# Nanobody mutants against a Fulvivirga KTSC domain-containing protein

The target is a KTSC domain-containing protein from Fulvivirga.

Target sequence: MKNLLLLIVCWPLWTIAQVEYNFEMEPSKTNCHELPVSFNSTEKAIETLKSTTFRLQESIKISRYRSPRAAQFYSCDGLTGFLMVEETEDILMVYRAVPQDAWSQFSNSTDPIGYYENNIKGKYATVE

Starting nanobody, numbered sequentially along the chain: QVQLVESGGGLVQAGGSLRLSCAASGRTDRTFSMAWFRRAPGKEREFVAAIEWFSGDTYYTDSVKGRFTISRDHAKNTVSLQMNSLRPEDTAVYYCAASRSLWLEEERFYSWGQGTRVTVSA

Computed backbone of the complex, before any changes:
Amino acid sequence: MKNLLLLIVCWPLWTIAQVEYNFEMEPSKTNCHELPVSFNSTEKAIETLKSTTFRLQESIKISRYRSPRAAQFYSCDGLTGFLMVEETEDILMVYRAVPQDAWSQFSNSTDPIGYYENNIKGKYATVE
Amino acid sequence: QVQLVESGGGLVQAGGSLRLSCAASGRTDRTFSMAWFRRAPGKEREFVAAIEWFSGDTYYTDSVKGRFTISRDHAKNTVSLQMNSLRPEDTAVYYCAASRSLWLEEERFYSWGQGTRVTVSA
């Protein structure tokens, strides 16, 4: 178990001996266990998520002018997470409980606009 | 609406260092990128560095790569710019800006600080 972690990080390469831990999710290493089950608004959800440290944090830019324009995926456990989608300048969608596999297919798609419309939008619940 | 207040500017000799700070307050829920821009005398404002709030990914204009480091503090909603190995051509007013987008075009930045002046003498 271990290795994923430390090591290996970054130019960690000059530090091959930097291996200290296997990855276990402990409350003190992230504050993900403090996330509420539901939120009264998307705005409050985003505020809370901005102050949270996630295990996995990825983003993609999709289209400068078409919808969706960009997306971000944040996961505490690497299995499911929050998917934030900038649909337009004024519309931000935040989906919850999105599987990492769905994010991977979305973010690696050759047609992410089509993938979003057909496989994400309307399929996953929002944080509200 | 987010309010941005820069600090840390001043006069420094070439080769020196300064650290700029930008404190964000108010409605920060839609701020997903923060950036530094600068305007040198007689020139148009130009992009310097940016950071994506959640991922921590950073971007720099070529002339500052390796010398400037942008960073963020989640708890304080602040972004800092550490400027090392300063050169006279870094002399400018530096502005902090906030965007609701991961796209970094200047027109996507909806809130701007008042600027802090950095002067680098030869």
């Amino acid at each position: 178990m271990k290795n994923l972690l430390l090591l290996i990080v970054c130019w960690p390469l000059w530090t091959i001996a930097q291996v200290e831990y296997n990855f276990e999710m402990e409350p003190s290493k992230t504050n993900c266990h403090e996330l509420p089950v539901s939120f009264n608004s998307t705005e409050k959800a985003i505020e809370t998520l901005k102050s949270t440290t996630f295990r996995l944090q990825e983003s993609i830019k999709i289209s400068r002018y078409r919808s969706p324009r960009a997306a971000q995926f944040y996961s505490c456990d690497g299995l499911t997470g929050f998917l934030m989608v900038e649909e337009t300048e004024d519309i931000l969608m935040v989906y919850r409980a999105v599987p990492q596999d769905a994010w991977s297919q979305f973010s690696n798609s050759t047609d992410p606009i089509g993938y979003y419309e057909n496989n994400i939008k309307g399929k996953y619940a929002t944080v509200e | 609406q987010v309010q941005l207040v820069e600090s840390g500017g001043g006069l420094v000799q070439a080769g020196g260092s300064l650290r700029l700070s930008c404190a964000a307050s108010g409605r920060t829920d839609r701020t997903f990128s923060m950036a530094w821009f600068r305007r040198a005398p007689g020139k148009e404002r130009e992009f310097v560095a940016a950071i994506e709030w959640f991922s921590g990914d950073t971007y720099y204009t070529d002339s500052v790569k390796g010398r400037f480091t942008i960073s963020r503090d989640h708890a304080k909603n602040t972004v800092s710019l550490q400027m090392n190995s300063l050169r006279p051509e870094d002399t400018a007013v530096y502005y902090c800006a906030a965007s609701r987008s991961l796209w970094l075009e200047e027109e996507r930045f909806y809130s701007w600080g008042q600027g802090t002046r950095v002067t680098v003498s030869a």

Every structure and binding outcome here is a prediction, and none has been measured.

## F to Y at position 54

This mutant tries F to Y at position 54, and predicted binding drops. In the starting design, our first template, this CDR2 phenylalanine rests against the target's L49, K50, Y74 and M84. Tyrosine adds only a hydroxyl, yet the mutant cannot be placed reliably on the target. That largely nonpolar patch may accommodate a polar group poorly. F54 stays.

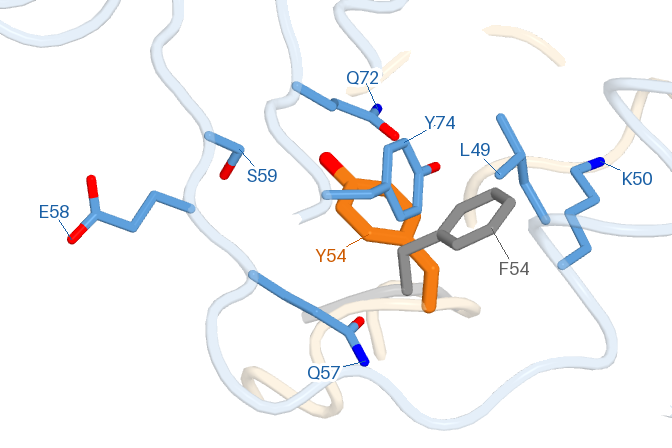
F to Y at position 54, with the old side chain gray, the new one orange, and target residues including L49, K50 and Y74 blue. Throughout, dashed lines are the polar contacts of just the one model drawn; the text counts only contacts that most of the models share.

## W to S at position 103

Changing W to S at position 103 destabilizes the modelled complex. The CDR3 tryptophan lies against the target's K61, S63 and R64 and hydrogen bonds to the backbone of S63 and R69. Serine is probably too small to span that surface, and no convincing binding arrangement emerges. The template keeps W103.

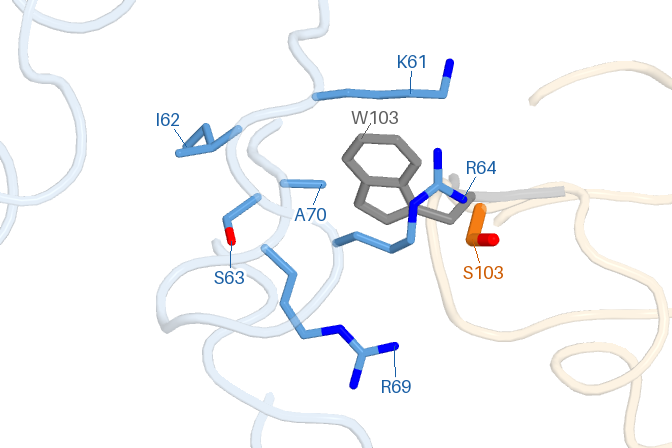
W to S at position 103, overlaid on the template's pose near target K61, S63, R64 and R69.

## F to L at position 32

The effect of F to L at position 32 on computed binding is favorable. Phenylalanine in this CDR1 spot touches the target's I46, M84 and L92. Leucine keeps only L92, while the binder's R30 gains a hydrogen bond to the backbone of target D90. The smaller side chain may let the loop settle more comfortably. This mutant becomes the template.

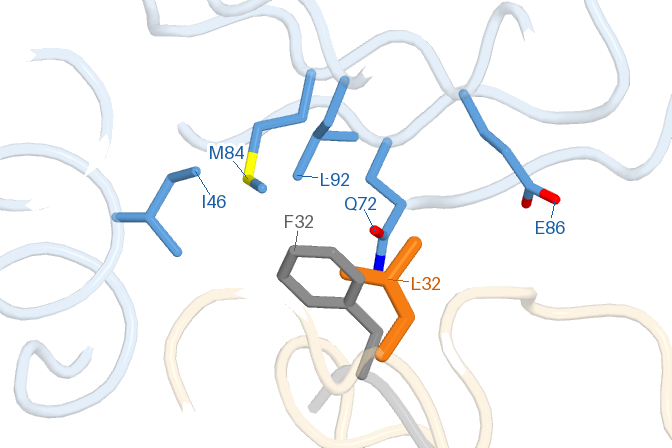
F to L at position 32, beside target I46, M84 and L92.

## D to E at position 57

For predicted complex formation, D to E at position 57 makes little difference. The CDR2 aspartate only grazes target S59, and the longer glutamate finds no lasting partner, so there seems little to gain or lose. The template is unchanged.

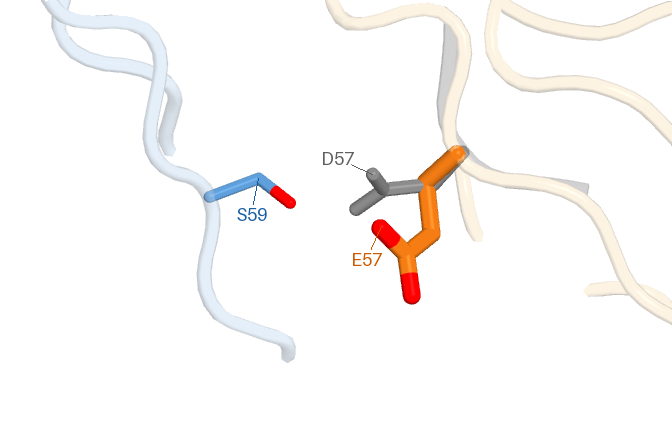
D to E at position 57, with target S59.

## R to P at position 30 and T to Q at position 31

Checked in silico, R to P at position 30 with T to Q at position 31 looks like a wash. In CDR1, arginine hydrogen bonds to the backbone of target E89 and D90 and touches D90 and L92, whereas proline makes nonpolar contact with I46 and L92. Glutamine replaces threonine's backbone hydrogen bond to target K50 with a bond of its own and leans on that lysine.

Elsewhere, binder L32 reaches target M84 and binder W53 bonds to the backbone of target K50, but binder T28 loses its bond to that lysine and binder D29 leaves target E43. These trades may cancel out, and neither mutation is kept.

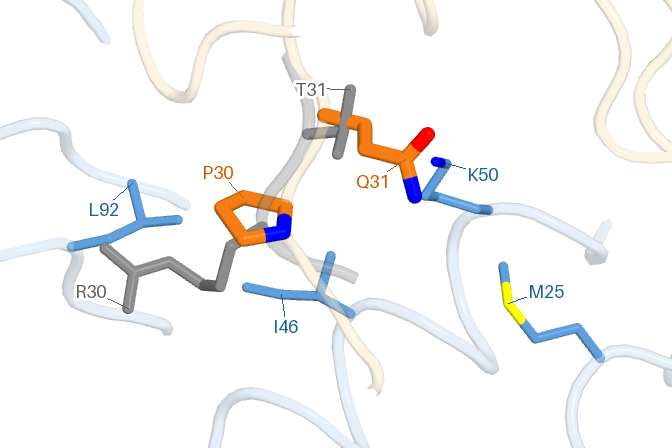
R to P at position 30 and T to Q at position 31, with the old binder overlaid on the new pose near target I46, K50 and L92.

## R to F at position 108

With R to F at position 108, modelled binding rises. The CDR3 arginine forms a salt bridge with target E89 and a hydrogen bond to the backbone of R64, but it also sits near the target's positively charged R69. Phenylalanine instead nestles against target R64, Y65 and R69. Binder E107 now touches and hydrogen bonds to target Y65, although binder E52 loses its salt bridge to target K61. Relief of charge repulsion plausibly contributes to the gain, and F108 joins the template.

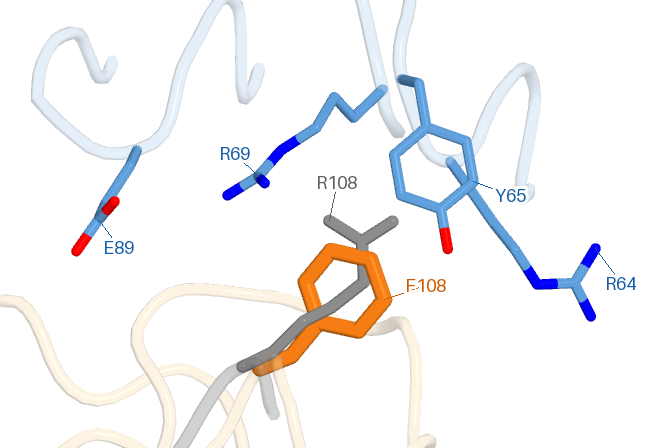
R to F at position 108, among target R64, Y65, R69 and E89.

## S to D at position 101

Changing S to D at position 101 severely destabilizes the predicted complex. The CDR3 serine hydrogen bonds to target E86, and the aspartate mutant has no dependable pose. A likely reason is that a hydrogen bond donor has become a negative charge facing another negative charge. S101 stays.

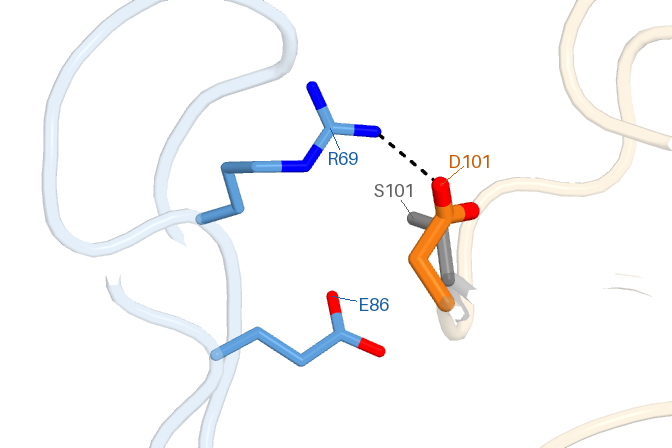
S to D at position 101, near target R69 and E86.

## F to W at position 108

The computed effect of F to W at position 108 on binding is strongly detrimental. Tryptophan touches the same target residues as phenylalanine, R64, Y65 and R69, while binder E107 stops packing against Y65. The larger ring may fit awkwardly, but the contacts do not explain so large a drop. The template keeps F108.

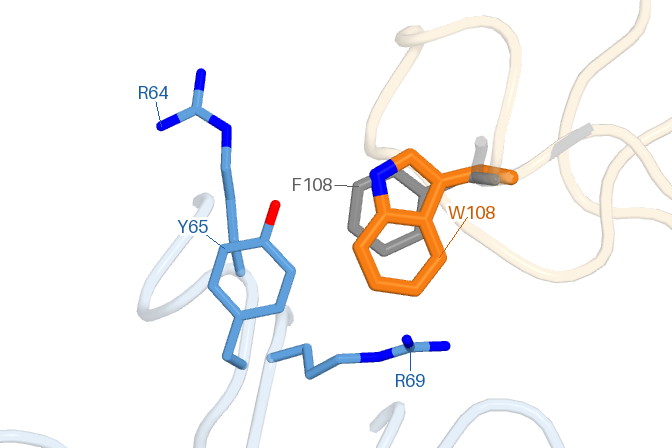
F to W at position 108, beside target R64, Y65 and R69.

## W to K at position 103

For complex formation, W to K at position 103 means a large predicted loss. The template's tryptophan covers the target from K61 through R64 and bonds to the backbone of S63 and R69. With lysine, the binder finds no trustworthy placement. Like serine, lysine lacks the broad ring, and its charge probably suits this basic stretch poorly. W103 remains.

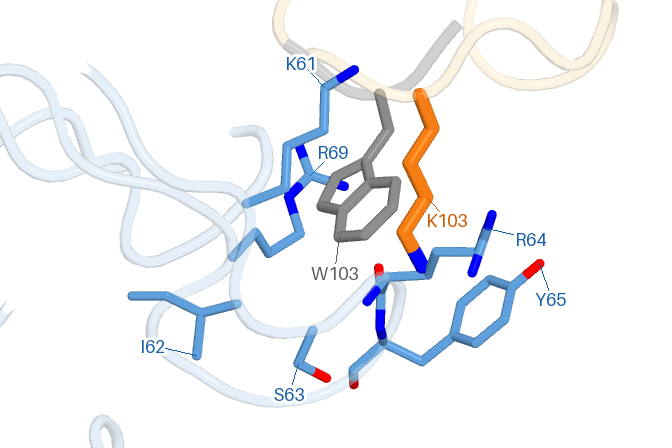
W to K at position 103, overlaid on the template's pose near target K61, I62, S63, R64 and R69.

## F to Q at position 54

In silico, F to Q at position 54 looks like a major downgrade. Glutamine hydrogen bonds to target Q57 and the backbone of L49, K50 and T52, and it touches K50, Q57 and Y74. However, phenylalanine's packing against target L49 and M84 is gone. The new polar bonds apparently cannot replace that hydrophobic contact, and F54 is retained.

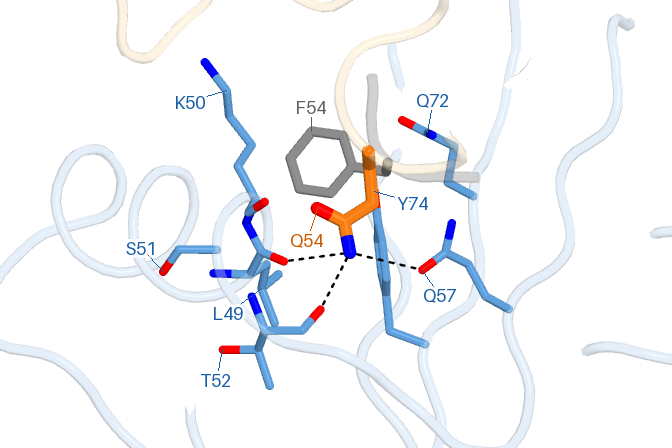
F to Q at position 54, with target L49, K50, T52, Q57 and Y74.

## S to K at position 55

This mutant tries S to K at position 55, and predicted binding rises. The CDR2 serine only brushes target Q57 and Y74, while lysine lies along Q57 and E58. Its reach probably helps, and its charge may suit the glutamate, though no salt bridge appears. K55 enters the template.

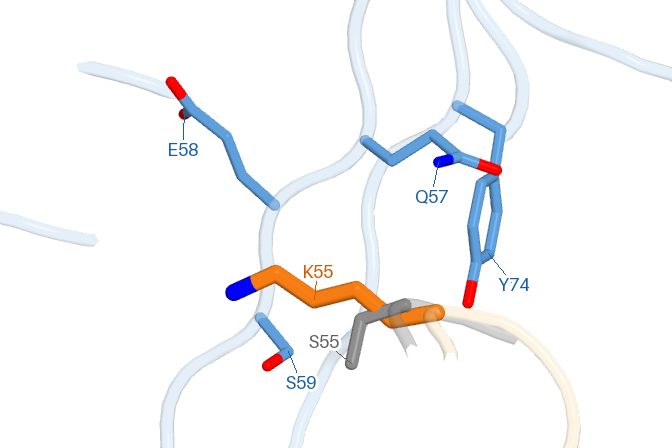
S to K at position 55, near target Q57, E58 and Y74.

## K to H at position 55 and F to Q at position 108

Together, K to H at position 55 and F to Q at position 108 greatly destabilize the modelled complex. Histidine keeps contact with target Q57 and E58, adds S59 and bonds to the backbone of E58. Glutamine exchanges the ring's packing against target R64, Y65 and R69 for a hydrogen bond to R69.

Binder S101 and L102 gain hydrogen bonds to target R69 and K61 respectively, but binder W103 and E107 lose theirs to target S63 and Y65, and binder F54 parts from target I46. Lost packing may outweigh the new bonds, though neither mutation can be blamed alone. Both are dropped.

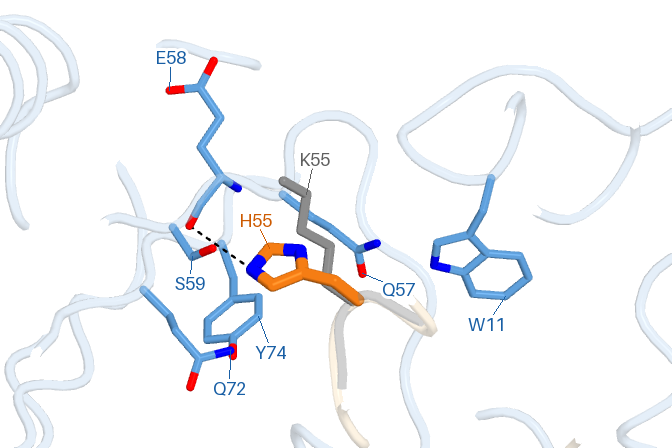
K to H at position 55, beside target Q57, E58 and S59.

## D to T at position 29 and W to Q at position 53

The joint effect of D to T at position 29 and W to Q at position 53 on predicted binding is favorable. In CDR1, aspartate holds a negative charge next to target E43, whereas neutral threonine hydrogen bonds to E43 and touches E47. In CDR2, tryptophan rests on target K50, which glutamine hardly reaches. The binder's framework residue H74 also loses its bond to that lysine's backbone.

Removing the repulsion is a reasonable explanation, but neither mutation is tested separately. Both pass into the template.

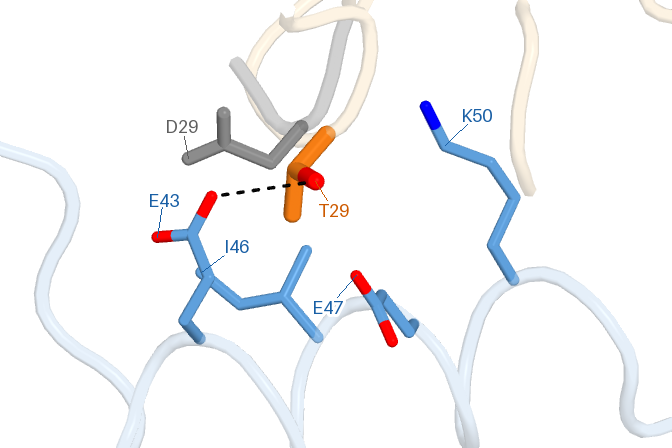
D to T at position 29, near target E43, I46, E47 and K50.

## F to E at position 108

For computed complex formation, F to E at position 108 makes no real difference. Phenylalanine now contacts target R64 and R69. Glutamate still touches R64 and forms salt bridges with both, but it also approaches the target's acidic E86 and E89. Binder E107 trades its contacts with target Y65 for a salt bridge to R64, and binder W103 loses its bond to the backbone of target S63. Gains and losses appear to balance, and F108 stays.

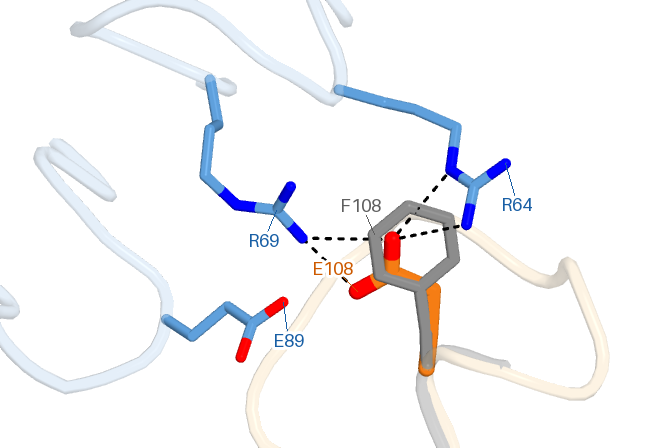
F to E at position 108, with the old binder overlaid on the new pose near target R64, R69 and E89.

## F to Y at position 54 on the updated template

Checked in silico on this template, F to Y at position 54 looks like a steep downgrade. Both rings touch target I46, L49, K50, Y74 and M84, so the contacts do not account for the result. Burying a hydroxyl without a good partner is one possible cost. The template keeps phenylalanine.

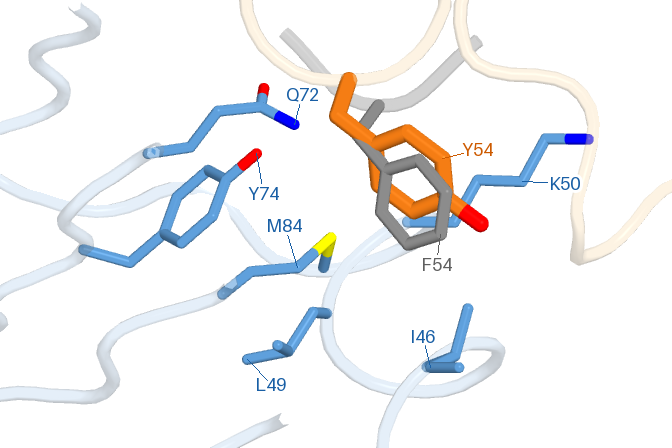
F to Y at position 54, among target I46, L49, K50, Y74 and M84.

## R to K at position 100 and L to D at position 102

With R to K at position 100 and L to D at position 102, modelled binding drops sharply. In the template's CDR3, arginine forms a salt bridge with target D90, while leucine sits against target K61, A70 and Q72 and bonds through its backbone to E86. The mutant yields no reliable pose. Since lysine preserves the charge, putting an acid in leucine's place is the likelier problem, but the pair cannot prove it. Neither is kept.

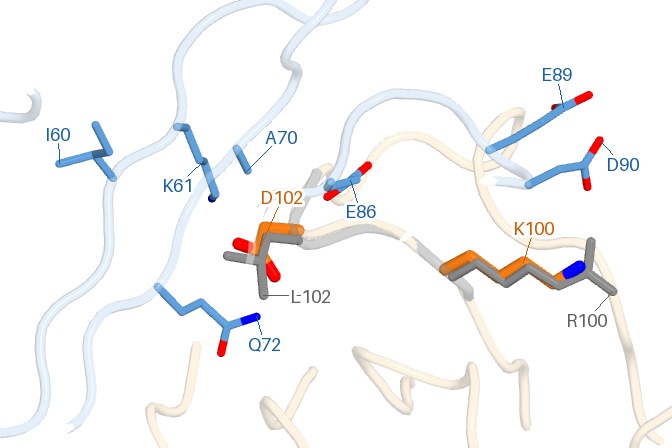
R to K at position 100 and L to D at position 102, overlaid on the template's pose near target K61, A70, Q72, E86 and D90.

## The resulting design

The best design in this series carries D to T at position 29, F to L at position 32, W to Q at position 53, S to K at position 55 and R to F at position 108. It ranks far above the start in predicted binding, and its interface is modelled with confidence.

Its sequence: QVQLVESGGGLVQAGGSLRLSCAASGRTTRTLSMAWFRRAPGKEREFVAAIEQFKGDTYYTDSVKGRFTISRDHAKNTVSLQMNSLRPEDTAVYYCAASRSLWLEEEFFYSWGQGTRVTVSA

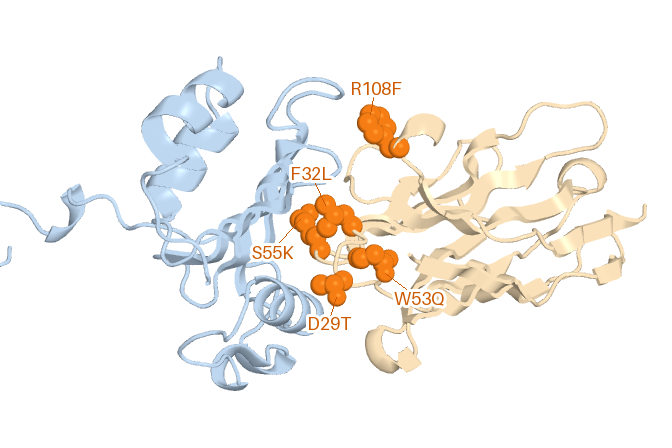
The whole final complex, with the target pale blue, the binder pale orange and side chains that differ from the start as orange spheres.

## What this target wants from a binder

The predictions favor phenylalanine at binder position 54, against the target's I46, L49, K50, Y74 and M84, and tryptophan at position 103, along the target's K61, S63 and R64. In CDR3 they also favor keeping serine at 101 as a partner for target E86, flanked by arginine at 100 for target D90 and hydrophobic leucine at 102, although those two are only tested together.

Around this core, leucine is preferred to phenylalanine at binder position 32, and lysine to serine at 55. Threonine at 29 and glutamine at 53 are favored as a pair. Position 108 faces target arginines and accepts phenylalanine or glutamate about equally, while arginine and bulky tryptophan fare worse.

The predictions argue against adding polar groups at binder position 54, removing the ring at 103, or placing an acid at 101, and probably at 29 or 102 as well. Extra hydrogen bonds appear to be a poor trade when they cost the binder its hydrophobic packing at position 54.